# Fitting a minibinder to an S4 domain protein

An isoleucine on a helix of the target sits among several nonpolar side chains of the starting binder. That target is an RNA-binding S4 domain-containing protein from Bacteroidota, and its partner is a 65-residue minibinder.

Target sequence: MRVDKFLWAVRVFKTRSMASQHCREGKVFVDGKAVKPAREVKVGEVVNVRKGAVTFSYEVVSFPRSRVGAALVPDHMRDVTAPEEKEKLEMIRLAQQDRPKGVGRPTKRDRRDWEKAFRS

Starting binder: SRERTRRIAEELIAHPNEAVEILINEEYGSLLALRAYLEKHYPRRSRSILRVINAMLFIHEKEMQ

Computed backbone of the complex, before any changes:
Amino acid sequence: MRVDKFLWAVRVFKTRSMASQHCREGKVFVDGKAVKPAREVKVGEVVNVRKGAVTFSYEVVSFPRSRVGAALVPDHMRDVTAPEEKEKLEMIRLAQQDRPKGVGRPTKRDRRDWEKAFRS
Amino acid sequence: SRERTRRIAEELIAHPNEAVEILINEEYGSLLALRAYLEKHYPRRSRSILRVINAMLFIHEKEMQ
């Protein structure tokens, strides 16, 4: 299955055009190499997708027939995003919440540093 | 590009709870333009959105070092 179709089918991108364009921009990687939209992926391969500051990693579990509903996505793709990248996403989501608590609890010192960096 | 910045900023103001989803694909230059636009046109309504933008800018800037 083409990587652009796969990423669209498992809901990483809303449209095939967005998935294809992301590949053409050199933001989709397999085996450490940027791939063209037409690159065929195999079961067990990990597709790395750079979205702005965060790189997401998706293991191919199986090939869906077409775009699947959100509940069916885990049947075809496993999110294997590195812990370092998950920390970036957590920091971004904590910034969205006004003074968040509980999730990804840094030390008091780390929290003060983050709060200073996020003041606008 | 000024049109794109305006369109994304208006979407953010209309759907502030979706800020991460809307912004996750934006590059550094776009984030700078969005911050400037929102600070100018929506100084009070954009506060939560600006926190998300500043977090993303911080990560980008750290990786540039």

The isoleucine is target I92, and binder helices 2 and 4 reach both it and the target loop at G52 and A53. All structures and binding effects here are computed, so experiments might tell a different story. Each round is compared with the reference, the best design so far, and swaps carry forward only when they produce a new reference.

## Helix 4 at target I92

Q: What does I59V, a small trim in helix 4, do?

A: Predicted affinity is essentially unchanged. Valine keeps isoleucine's contacts with target A53, K88 and I92 but misses M91, suggesting that this last contact adds little.

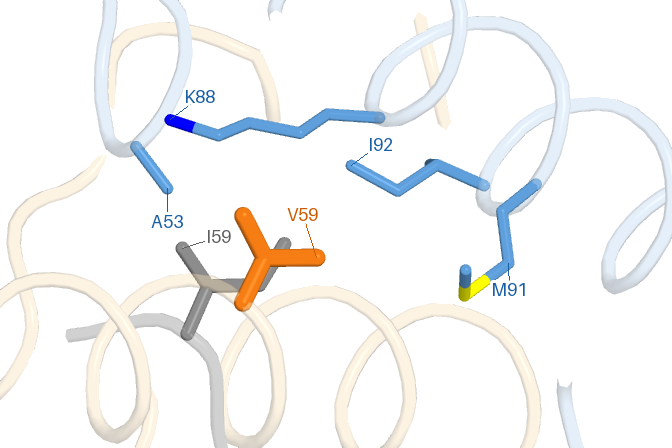
I59V, with the old side chain in gray, the new one in orange, and target A53, K88, M91 and I92 in blue. Only one of the repeated predictions is pictured each time, with dashes for its possible hydrogen bonds; a bond that most other predictions lack is treated as absent in the text.

Q: How about M56F, one turn earlier?

A: The design is predicted to bind worse. Methionine rests against target I92, whereas the phenylalanine variant cannot be placed reliably. A rigid ring may fit less easily than a flexible chain.

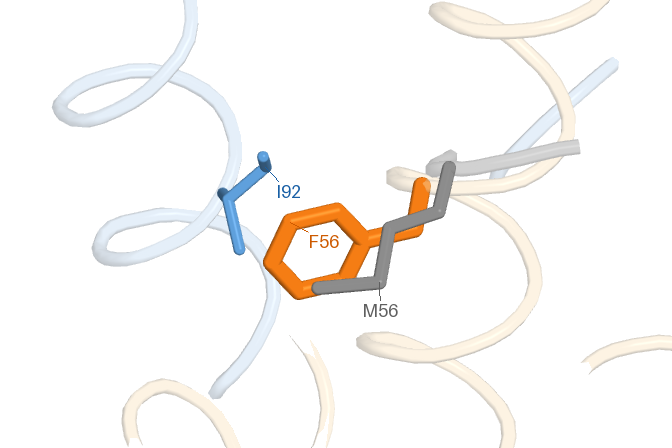
M56F beside target I92.

## The loops around helix 2 and their helical neighbours

Q: What follows from N25W, in the loop after helix 2?

A: Predicted affinity increases, and this becomes the reference. Asparagine lies against target K51 alone, while tryptophan also reaches target F13 and H22. Its broad ring probably suits these aromatic neighbours. Binder I24 also gains contact with target V54.

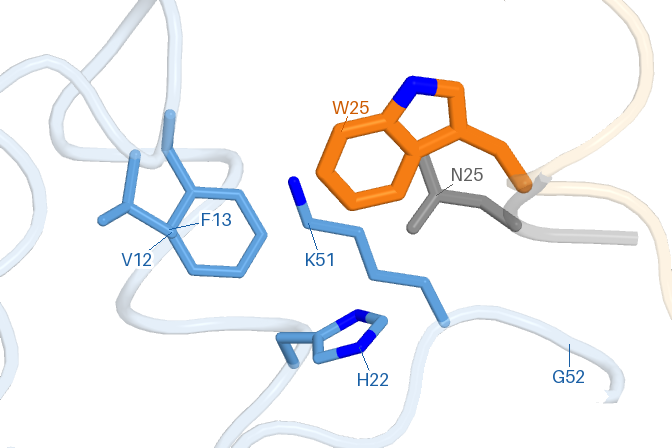
N25W among target F13, H22 and K51.

Q: Suppose E18D/E21D/E27Y/S48D, spread over loops and both helices, arrive together?

A: Predicted affinity decreases sharply. In the reference, binder E21 and E27 form salt bridges with target R93 and K27, while binder E18 and S48 only graze target Q96. Disturbing those bridges is a plausible cause, but the variant's placement is too uncertain to tell.

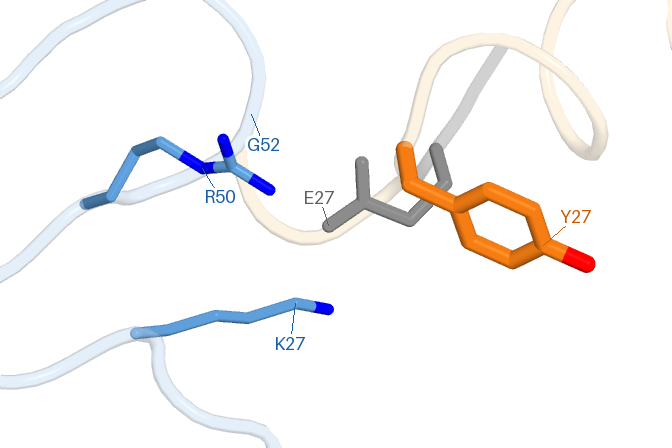
E27Y near target K27, R50 and G52.

Q: What of N17Q/E26N/R51T/F58D, in the loops and helix 4?

A: This set is expected to reduce affinity greatly. The loop positions keep their contacts, but T51 loses arginine's hydrogen bond to the backbone of target A95. D58 gives up phenylalanine's packing against target W114 and E115, and the binder shifts. Either loss could contribute.

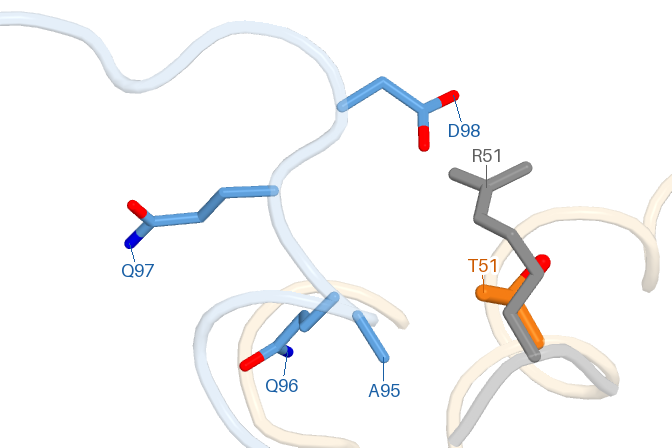
R51T alongside target A95, Q96 and D98.

Q: How does E21M/E63V, removing a charge from each of helices 2 and 4, fare?

A: It is predicted to bind far worse. The salt bridges to target R93 and K88 disappear, and binder F58 leaves target W114. Removing the like charge near target E85 apparently cannot compensate.

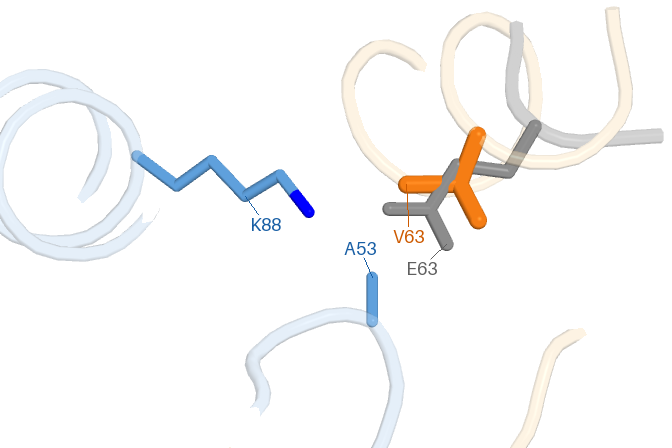
E63V with target A53 and K88.

## Along the target helix, from K88 to Q96

Q: What happens with R51F alone, in helix 4?

A: Predicted affinity decreases steeply. Phenylalanine still meets target A95, adds target P100, P106, D110 and W114, and makes a backbone hydrogen bond with target G104. However, the hydrogen bond to A95 goes, and binder A55 parts from target I92. The original contacts seem worth more than the new ones.

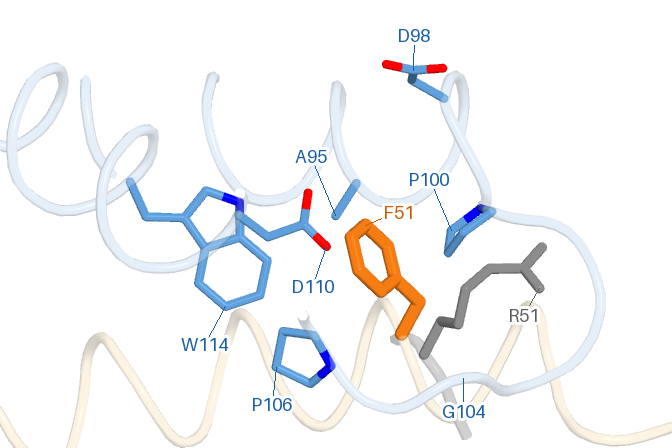
R51F among target A95, P100, G104, P106, D110 and W114.

Q: And E21D/E27D/R51M/E63D, which also shortens three acidic side chains?

A: A large decrease in affinity is predicted. D63 keeps the bridge to target K88, but D21 and D27 lose target R93 and K27, perhaps for lack of reach. M51 trades the hydrogen bond to target A95 for packing against target R99, P106 and D110. These effects cannot be separated here.

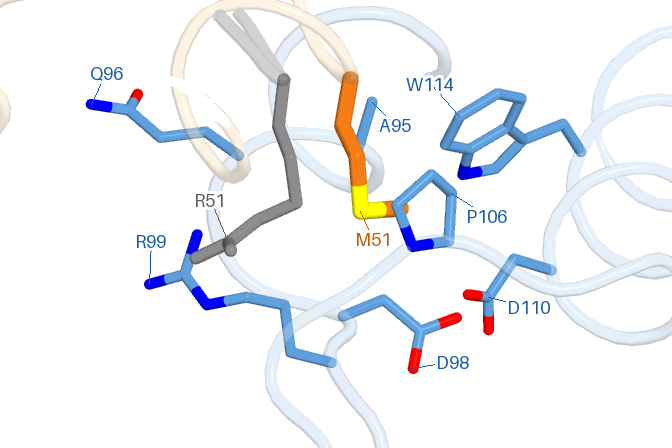
R51M with target A95, R99, P106 and D110.

Q: Where does E21Q, in helix 2, leave the design?

A: It is predicted to bind worse. Glutamine is about as long as glutamate but neutral, and no lasting contact replaces the bridge to target R93. This single swap suggests that the charge itself matters.

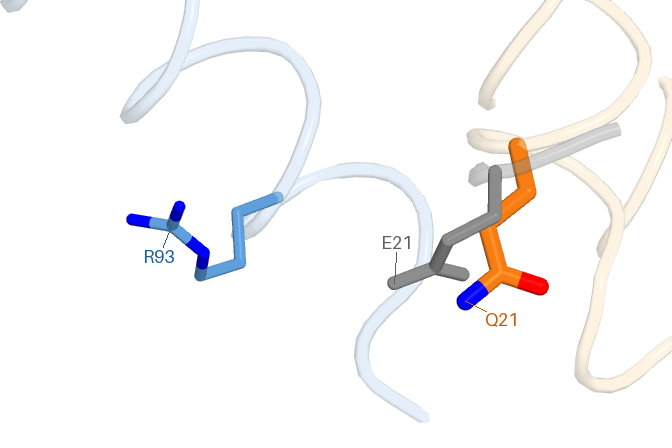
E21Q beside target R93.

## The far end of helix 4

Q: What comes of F58M/H60Y?

A: Predicted affinity holds about level, so the reference stays. M58 keeps target W114 but drops E115. Y60 lies against target G52 and A53 as histidine does, keeping the hydrogen bond to the A53 backbone and adding one to G52. The swaps may each be neutral, or they may cancel.

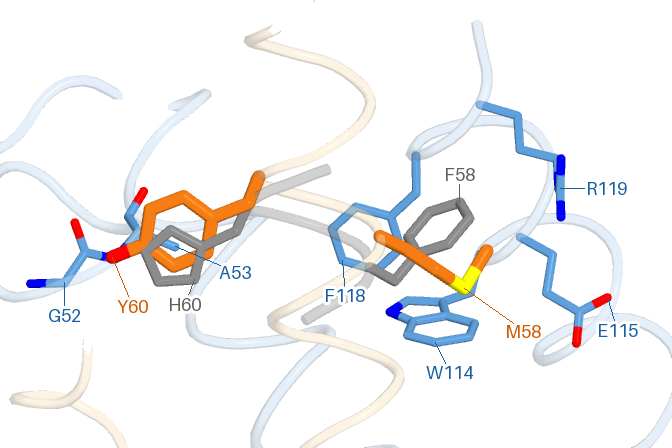
F58M/H60Y with target G52, A53, W114 and E115.

Q: What if position 59 takes a charge, as in I59R?

A: The swap is expected to reduce affinity severely. Isoleucine nestles among target A53, K88 and I92, and arginine yields no dependable bound arrangement. A long, positive side chain probably suits this nonpolar contact beside a lysine poorly, whereas valine preserves its character.

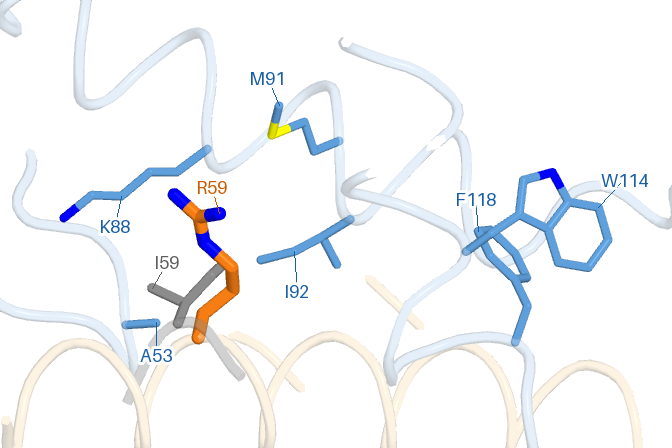
I59R among target A53, K88, M91 and I92.

Q: How does N17E/H60F, pairing a loop swap with one in helix 4, turn out?

A: It is predicted to bind better and becomes the reference. F60 covers target G52 and A53 without histidine's hydrogen bond, which therefore seems dispensable. E17 keeps the backbone hydrogen bond to target Q96, and binder P16 adds another. Neither swap can take the credit alone.

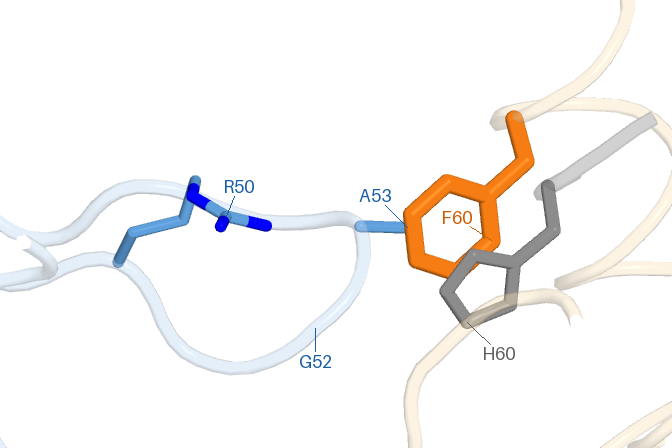
H60F against target R50, G52 and A53.

Q: What does M56F do on this reference?

A: Predicted affinity again decreases. The ring contacts target I92 as methionine does, and binder I24 now touches the target's own F56, but binder P16 loses its bond to target Q96. The extra bulk may subtly unseat the binder.

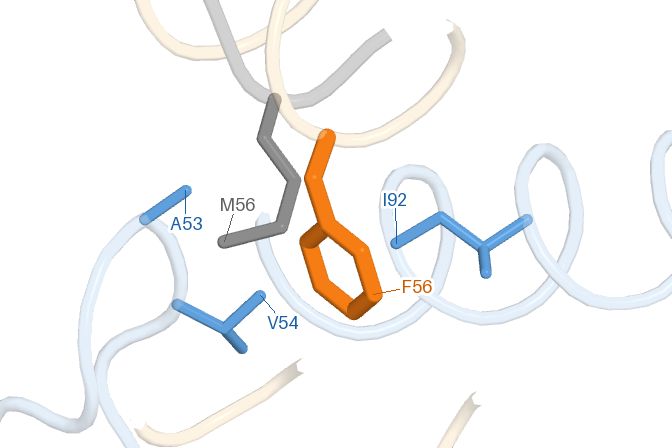
M56F with target A53, V54 and I92.

## Across helices 2 and 4

Q: What is the effect of I24F/R51E/V52A/K62E, spanning both helices?

A: The design is predicted to bind much worse. In the reference, I24 meets target G52 and V54, R51 engages target A95, Q96 and D98, V52 touches target Q96, and K62 has no lasting partner. Glutamate at 51 could repel D98, but without a trustworthy structure the cause remains open.

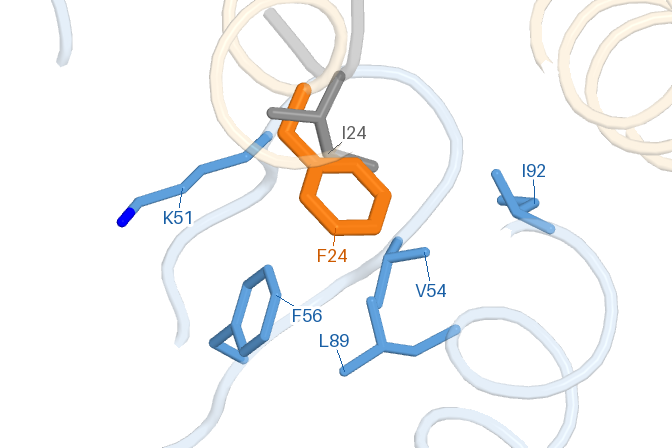
I24F among target K51, V54, F56, L89 and I92.

Q: And two rings in helix 4, R51Y/K62F?

A: Predicted affinity decreases. Y51 packs against target A95, R99 and W114 and hydrogen-bonds to target D110, while F62 finds target E115 and F118. Yet arginine's bonds to the target backbone and D98 vanish, and binder R35 nears the like-charged target R105. These costs may outweigh the added packing.

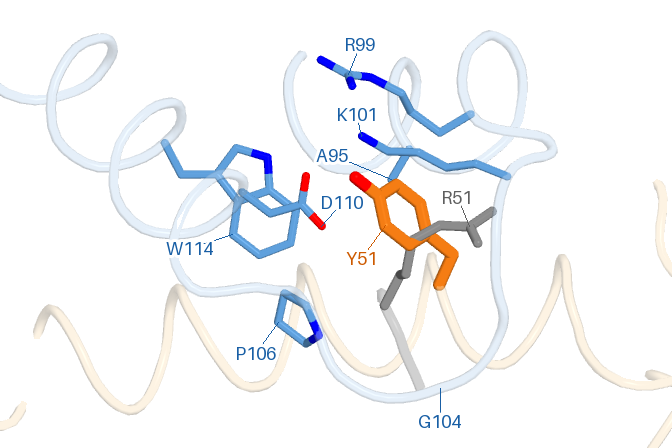
R51Y with target A95, R99, D110 and W114.

Q: What about E18D/V20I/S48M/E63N, across a loop and both helices?

A: The set is expected to enhance affinity and becomes the reference. I20 keeps valine's contacts with target I92, R93 and Q96, and M48 newly reaches Q96. N63 replaces the salt bridge with hydrogen bonds to target K88 and the A53 backbone, removing a like charge near target E85. D18 makes no stable contact, and binder P16 and E17 lose their bonds to Q96. Fuller packing and less repulsion may explain the net gain, though no swap is isolated.

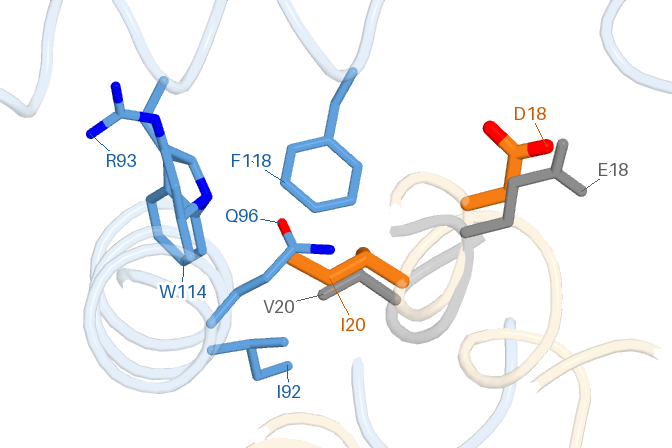
V20I and E18D with target I92, R93 and Q96.

Q: How does E27S/V52I, in a loop and helix 4, compare?

A: Predicted affinity decreases greatly. Serine forfeits the salt bridges to target K27 and R50, while I52 touches target Q96 as valine does. The lost charge is the likelier cause, although crowding at 52 cannot be excluded.

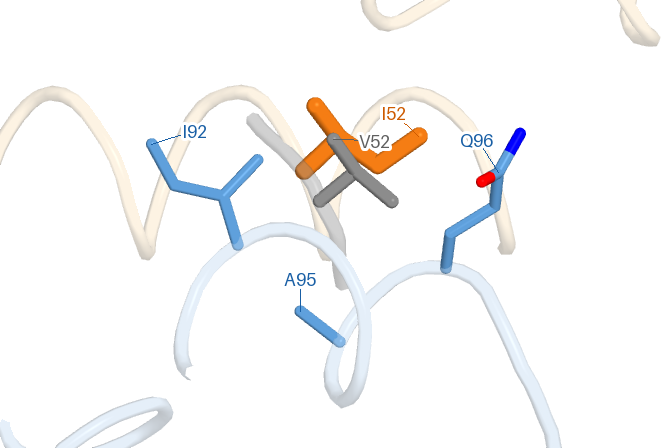
V52I near target I92, A95 and Q96.

## The whole interface

The best design carries N17E/E18D/V20I/N25W/S48M/H60F/E63N and is predicted to bind far better than the start, with a confidently modelled interface.

Final binder: SRERTRRIAEELIAHPEDAIEILIWEEYGSLLALRAYLEKHYPRRSRMILRVINAMLFIFEKNMQ

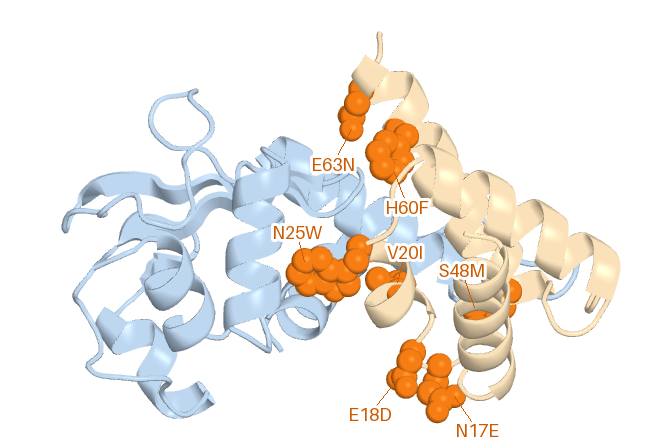
The final complex, with the target in pale blue, the binder in pale orange, and side chains that differ from the start as orange spheres.

The predictions favor nonpolar, nonaromatic side chains at binder positions 20, 55, 56 and 59 around target I92, and tryptophan at 25 against target F13, H22 and K51. They favor glutamate at 27 for target K27 and R50, and at 21, whose partner is target R93 earlier and K14 in the final model. Arginine at 51, bonded to the backbone of target A95, is preferred too. Binder M48, F60 and N63 fit well, though their support comes only from combined swaps.

The same predictions argue against shortening or neutralizing those two glutamates, placing phenylalanine at 56 or arginine at 59, and trading binder R51 for a ring, even one that touches more of the target.